# Fitting a minibinder to a bacterial four-helix bundle

A phenylalanine stands out from one helix of the target, a bacterial four-helix bundle protein, amid a surface rich in lysine and arginine. Facing it is an 81-residue minibinder.

Target sequence: MGHKGFKDLAVWQKAKDLAVSIYRISNSEMKSVDFGLRDQVRRSAVSVASNLAEGDERDTDKESVRYFFIAKGSVAELRTQLQIAHESGYLNGTMYETLEKEYSTLGKRIGKLIQARRTSPRL

Starting binder: QRYDLDPDSPEGRALVERFREEALERLRNGEYDEDDDPEKSLEVLFLDVAFEYFRGEGVSPDEAFDLAEEVFDALVALLRQ

A model of the two together, with the target as the first chain:
């Protein structure tokens, strides 16, 4: 039986929904003159979803893990960028705390996906 | 290559130990799923630390992943000595 496609992957669905939220929030909250940080936040959010989709489409677990790990790395980059945005006054504390919790949880879920797909390490 | 990742060399050992120390700190700070085995969580945390380090050095995502796996292999080799 074939895979049902990456859109059925729960972590992808969440990553995509959060990326849409990032676009909406950055349009309303980050309208300041700092377009560079806003662009970085958007690119990182899209990268999470894109790399999860790519990993789910790979034929081998090793290649899937590569993309899932890159996605997890993009979560860490995005969390850093969101904290900078918050501490620089471009993102209010309530929105920051909500996004931080969501992306922290997403990162852990991607970590579980990686653990499930990795060949057992050489203990 | 640009990095000496040989676990028997001073540079390679220092890098492995540095990444292991940071990964343990993240584990102590609760950066893992409560339902997961702590050892498996430490593995992923170690790879996170290594990947982030090489990314911070300007290494591409694909190469950073390869280097992180290589450093993890070095950790395994050191633990089996």

All structures and outcomes here are computed predictions, not measurements. Mutations are always in the binder, and each mutant is built from and compared with the template, meaning the best design so far.

## The helical face

Would Y32D with E52W be a gain or a loss for binding? A predicted loss. Loop residue Y32 only grazes target K108, and D32 has no lasting partner. On helix 2, E52 brushes target A76, whereas W52 lies against G73, A76 and E77, and the binder's F51 loses target G73. The tryptophan may crowd its neighbour, though either mutation could be responsible.

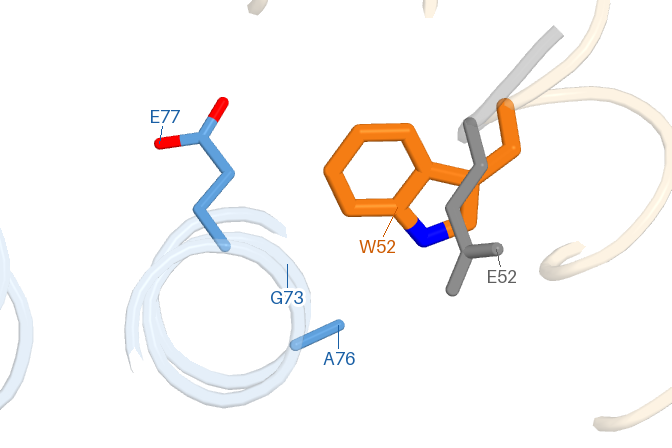
E52W beside target G73, A76 and E77, with the old side chain gray, the new one orange and target residues blue. Throughout, dashed lines are the polar contacts of just the one model drawn; the text goes by what most predictions agree on, which may be fewer bonds.

How would you characterise the effect of K40Q with F51A? Strongly unfavourable: predicted binding suffers greatly. In the template's helix 2, K40 rests against target Q115 and F51 covers target F69 and G73. The mutant cannot be placed reliably, so its contacts are unknown. Alanine plausibly leaves bare the surface that the ring covers, but its effect is not isolated.

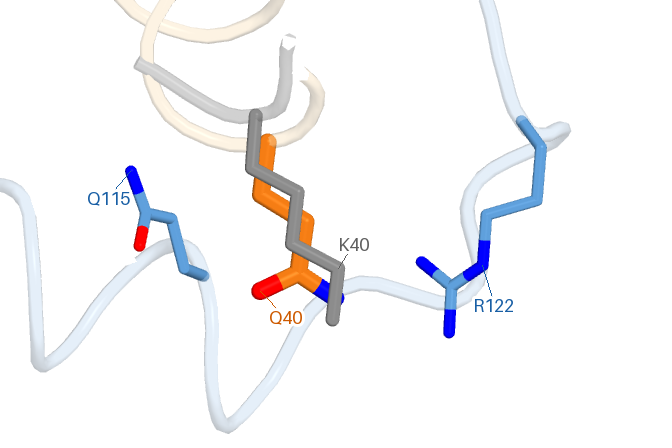
K40Q with target Q115 and R122.

Would E43M make the binder hold the target any differently? Yes, more weakly, by prediction. E43, on helix 2, forms a salt bridge with target R118. Methionine lies along target R118 and S120 but has no charge, which suggests that nonpolar contact is a poor substitute for pairing with this arginine.

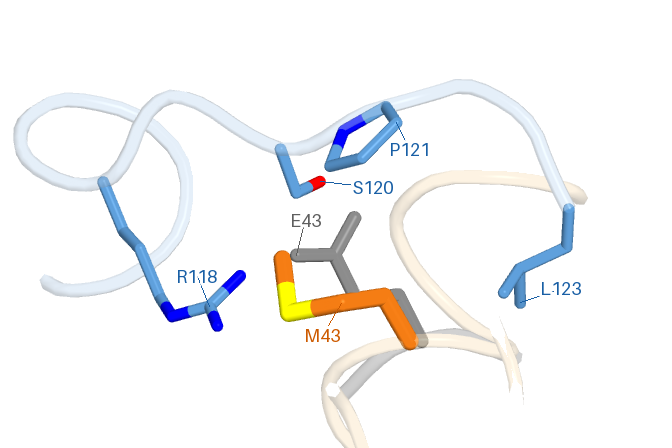
E43M with target R118, S120, P121 and L123.

Is D48Q with P61I a gain or a loss? A computed loss. On helix 2, Q48 still touches target F69 but gives up the aspartate's salt bridge to K72. On helix 3, I61 meets target I70 as proline does. The binder's F51 also loses target G73, and its R55 loses target E77, so the cost may be spread across the face.

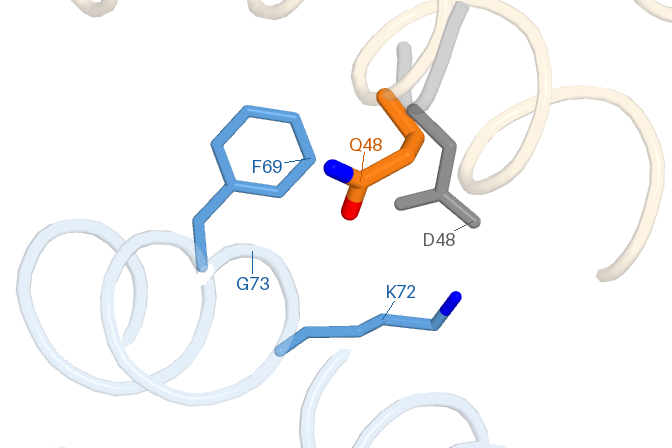
D48Q with target F69, K72 and G73.

What is the effect of F65L with D66S, both on helix 3? Unfavourable: modelled binding suffers. Leucine keeps the phenylalanine's contacts with target R66 and F69 but not V65, while serine trades a salt bridge to target R66 for a hydrogen bond. The missing ring, the missing charge or both could matter.

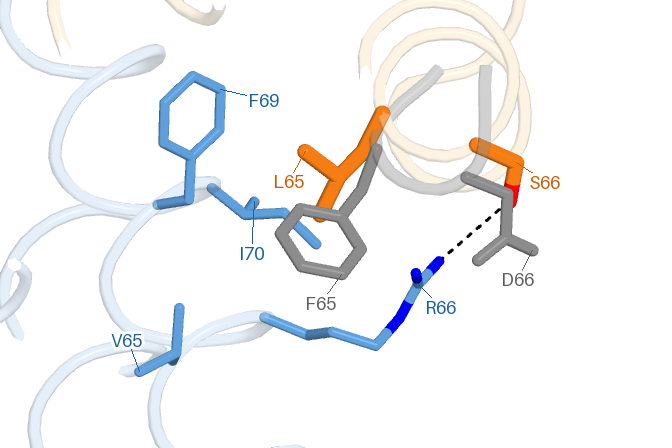
F65L and D66S with target V65, R66, F69 and I70.

Would F51W, D66E and V76E together change binding? Yes, it is expected to weaken. W51 covers target F69 and G73 as before, but E66 loses the bridge to target R66, and the binder's P61 leaves target I70. Position 76, on helix 3, has no stable contact either way. Since E66 keeps its charge, side-chain length may matter there.

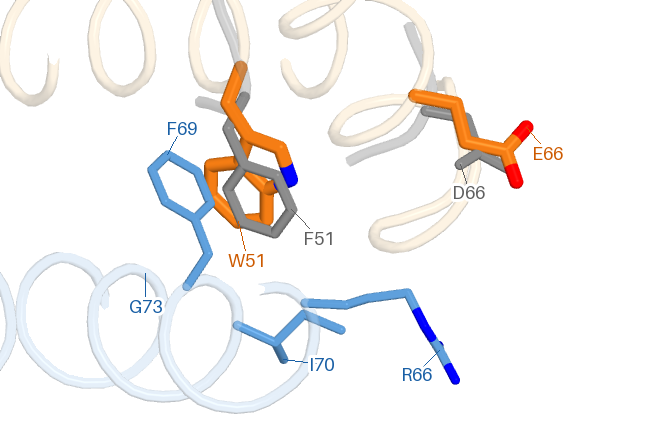
F51W and D66E with target R66, F69, I70 and G73.

Do E43R, D48V and F51I add up to a gain or a loss? A large predicted loss, with no trustworthy placement of the binder. Helix 2 gives up the acids that pair with target R118 and K72, along with the ring over target F69 and G73. R43 may also be repelled by this basic surface, but the mutations cannot be judged separately.

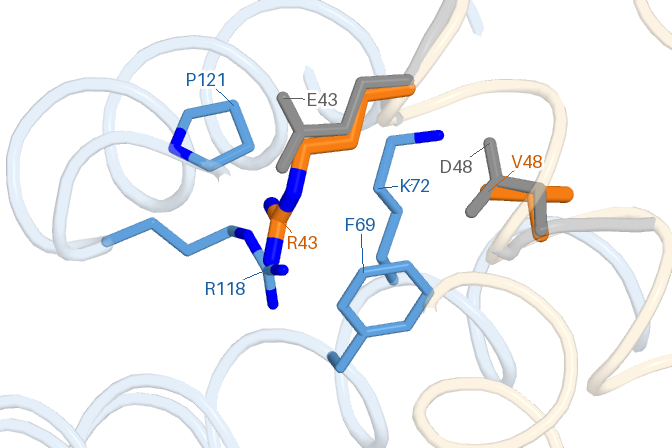
E43R and D48V, with the mutant laid onto the template's pose, near target F69, K72, R118 and P121.

How does F65Y affect binding? Favourably: predicted binding improves, and this mutant becomes the template. Tyrosine stays against target R66 and F69 and, like leucine, drops V65, so that contact appears dispensable. An aromatic ring with a polar tip may suit the arginine's surroundings, although no new contact explains the gain.

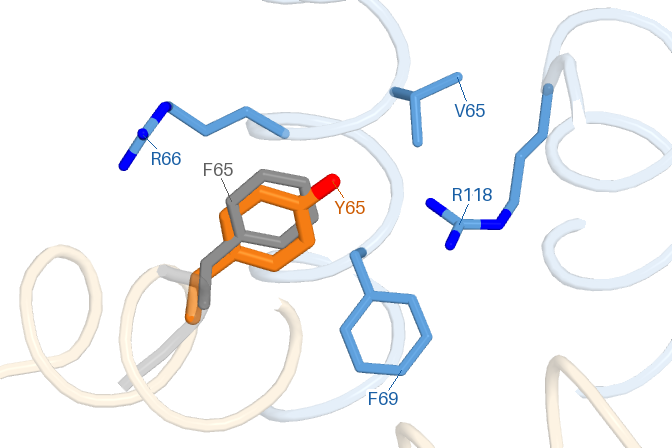
F65Y with target V65, R66, F69 and R118.

## The loop and the charged contacts

Would D35Y with R55H bind any differently from the template? Yes, more weakly, as modelled. Loop position 35 finds no regular partner before or after. On helix 2, R55 forms a salt bridge with target E77, which the shorter, mostly neutral histidine hardly reaches. That is the likelier cause, and a new bridge from the binder's E39 to target R122 does not rescue the mutant.

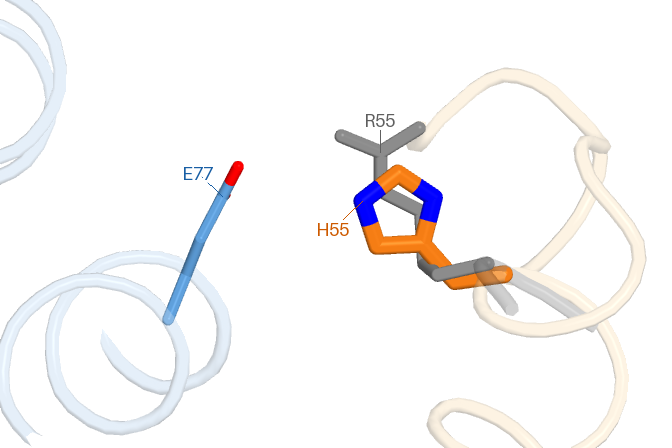
R55H with target E77.

Is Y32E with D36T a gain or a loss? A predicted gain, and both enter the template. Where Y32 skims target K108, E32 forms a salt bridge with target K72. Where D36 skims target K112 and Q115, T36 settles against them and hydrogen-bonds to Q115. Either mutation could help fasten the loop to this polar edge.

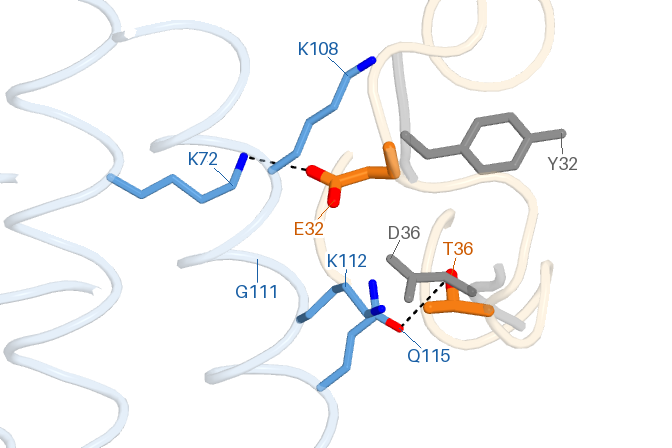
Y32E and D36T with target K72, K108, K112 and Q115.

How would you characterise T36D with D48S? Favourable: computed binding improves, and both are carried forward. Restoring D36 removes the threonine's contacts, and S48 only brushes target F69 and K72, without the aspartate's salt bridge. The binder's D33 exchanges its bridge to target K112 for contact with K108, and its E52 meets target A76. These contacts do not explain the gain, though D48 may be redundant once E32 can pair with target K72.

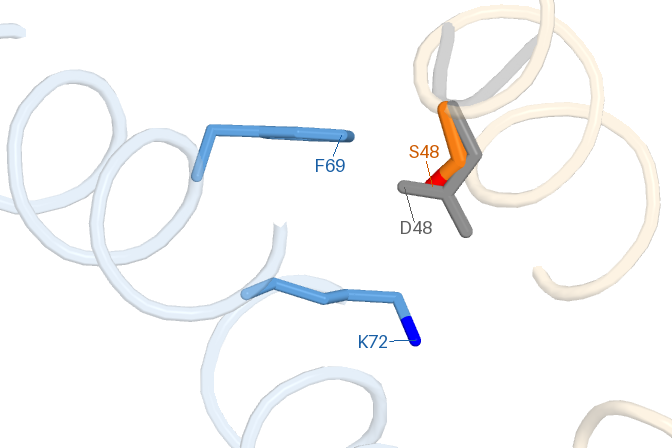
D48S with target F69 and K72.

Would E69G alter the hold on the target? Yes, it is predicted to be far weaker. Glycine removes the salt bridge from helix 3 to target R118. The binder's L47 also loses R118 and its D33 loses target K108, although F51 picks up target F69. The glutamate probably holds the arginine in place, and glycine may also loosen the helix.

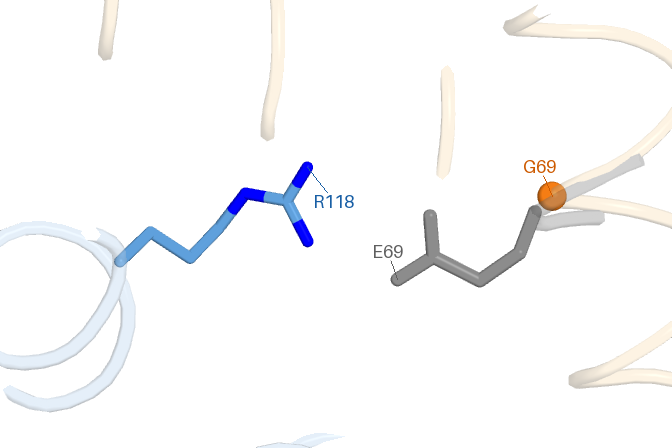
E69G with target R118.

## Along helix 2 and its neighbours

Are K40F, L47M and Y65L a gain or a loss? A modelled loss, with the binder sitting differently. F40 leaves the lysine's partner, target Q115, for F69, K72, G111 and I114. M47 gives up target F69 and R118 and just grazes I70, while L65 keeps target R66 but exchanges F69 for Y67 and I70. With the whole interface shifted, no single mutation can be blamed.

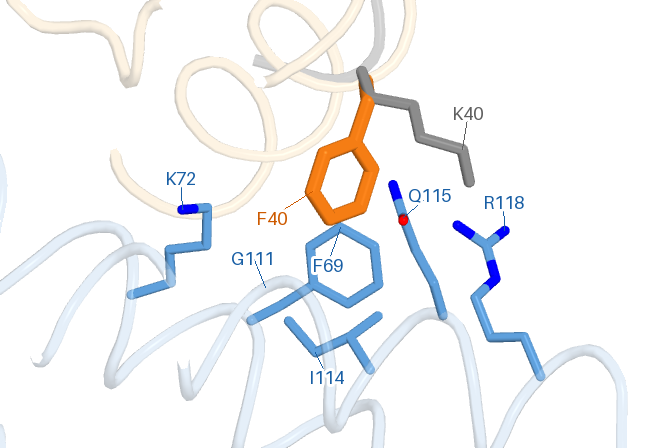
K40F, with the old binder laid onto the new pose, near target F69, K72, G111, I114 and Q115.

What effect do K40Y and E69K have? A strongly unfavourable one: predicted binding falls sharply. Y40 keeps target Q115, reaches R118 and hydrogen-bonds to the backbone of G111 and Q115. K69, however, loses the bridge to target R118, and the binder's G30, S41 and E43 lose contacts too. Given the result for E69G, removing that acid probably accounts for much of the harm.

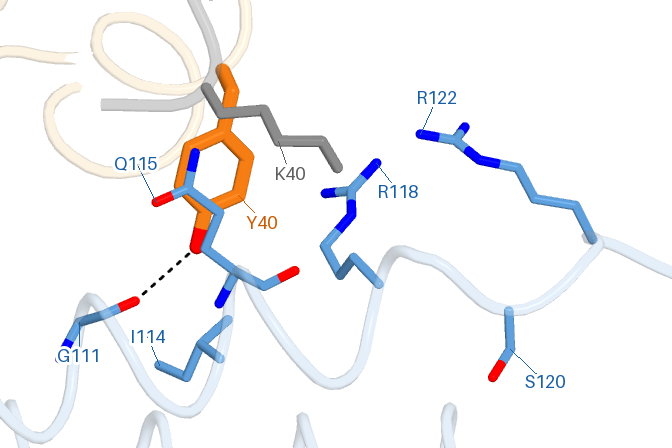
K40Y with target G111, I114, Q115 and R118.

Would L24R, S41A and V49A leave binding any different? Yes, stronger by prediction, and all join the template. Positions 24, on helix 1, and 49, on helix 2, make no lasting target contact before or after. A41 gives up the serine's hydrogen bond to target Q115, which now bonds with the binder's E32 and D33, and D33 regains its bridge to target K112. Alanine may free Q115 for the loop, but the other mutations could contribute through the fold.

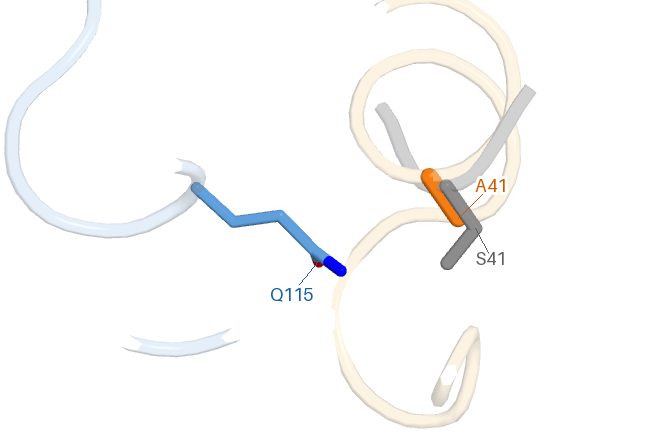
S41A with target Q115.

Is D37N a gain or a loss? Neither, as computed, so the template stands. Acid and amide alike only skim target Q115 from the loop, and a salt bridge to target K112 passes from the binder's D36 to D35. The charge at position 37 seems to matter little.

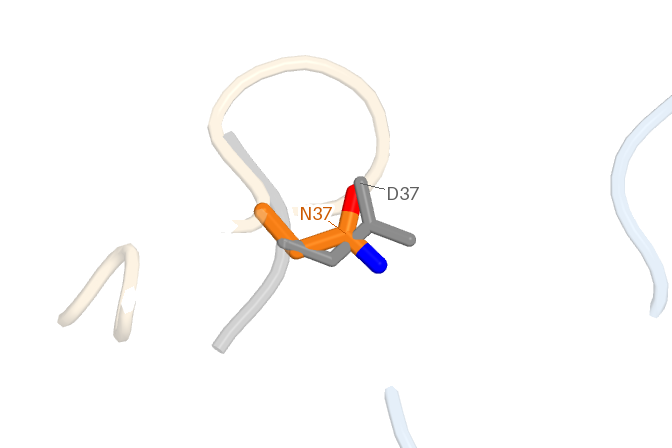
D37N, with no target residue near enough to be drawn.

How would you characterise K40D with F72Y? Very unfavourable: expected binding suffers greatly. K40 now hydrogen-bonds to the backbone of target Q115 and R118, whereas D40 merely lies against Q115 and T119; a carboxylate cannot donate such bonds. On helix 3, F72 rests on target P121, but Y72 only brushes R118. Hydrogen bonds from the binder's E32, D33 and E43 also vanish, and either mutation may contribute.

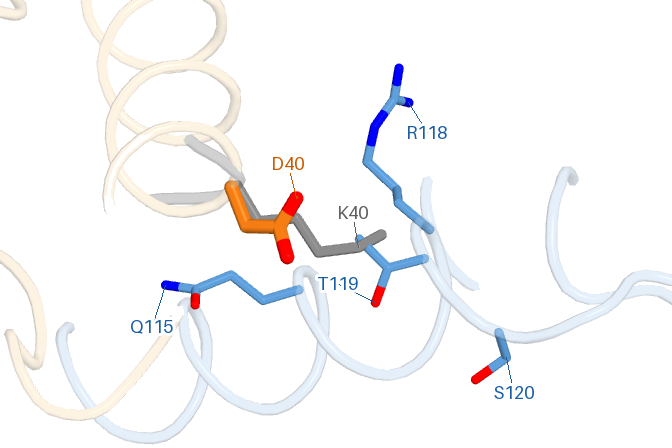
K40D with target Q115, R118, T119 and S120.

Would E31L, K40R and V44W change how the binder holds? Yes, predicted binding is far weaker. L31 loses a faint loop contact with target K108. R40 keeps the backbone bond to target Q115, loses that to R118 and reaches P121. W44 meets target F69, K72 and I114 as valine does, but the binder's E32 loses K72 and Q115, and new salt bridges to target R122 do not compensate. The bulkier residues may displace the loop.

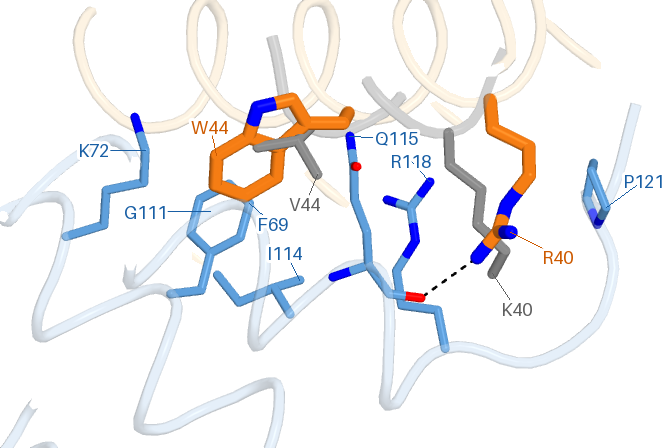
V44W and K40R with target F69, K72, I114, Q115, R118 and P121.

Would F51Y be a gain or a loss? Neither, by prediction, and the template keeps F51. The phenylalanine lies over target I70 and G73, the tyrosine over F69 and G73. Glycine leaves a shallow patch on the target helix that either ring seems able to cover.

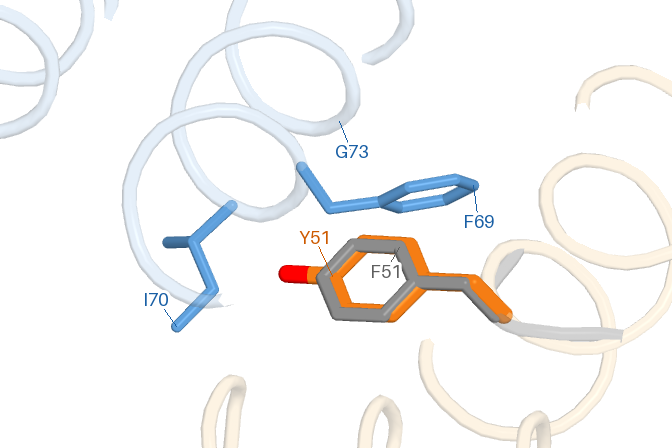
F51Y with target F69, I70 and G73.

## The whole interface

The best design carries L24R, Y32E, S41A, D48S, V49A and F65Y. It is predicted to bind far better than the starting binder, with a confidently modelled interface.

Final binder: QRYDLDPDSPEGRALVERFREEARERLRNGEEDEDDDPEKALEVLFLSAAFEYFRGEGVSPDEAYDLAEEVFDALVALLRQ

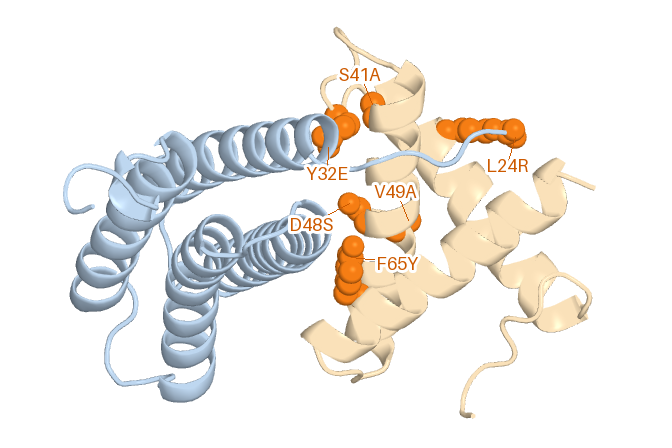
The final complex, with the target pale blue, the binder pale orange and side chains that differ from the start as orange spheres.

The predictions favour a nonpolar centre around target F69, I70 and G73: binder V44 and L47, phenylalanine or tyrosine at 51, and tyrosine at 65. Around it they favour complementary charges, most clearly the binder's E43 and E69 facing target R118. Combined mutants give less direct support to E32 facing target K72, D66 facing target R66, R55 facing target E77, and K40 reaching the target backbone. Small side chains suit binder positions 41 and 48, at least alongside E32.

The predictions disfavour removing or reversing the charge at binder position 43 or 69. They also argue against replacing K40, dropping the ring at 51 or 65, and placing tryptophan at 44, 51 or 52, although each of these is seen only together with other mutations.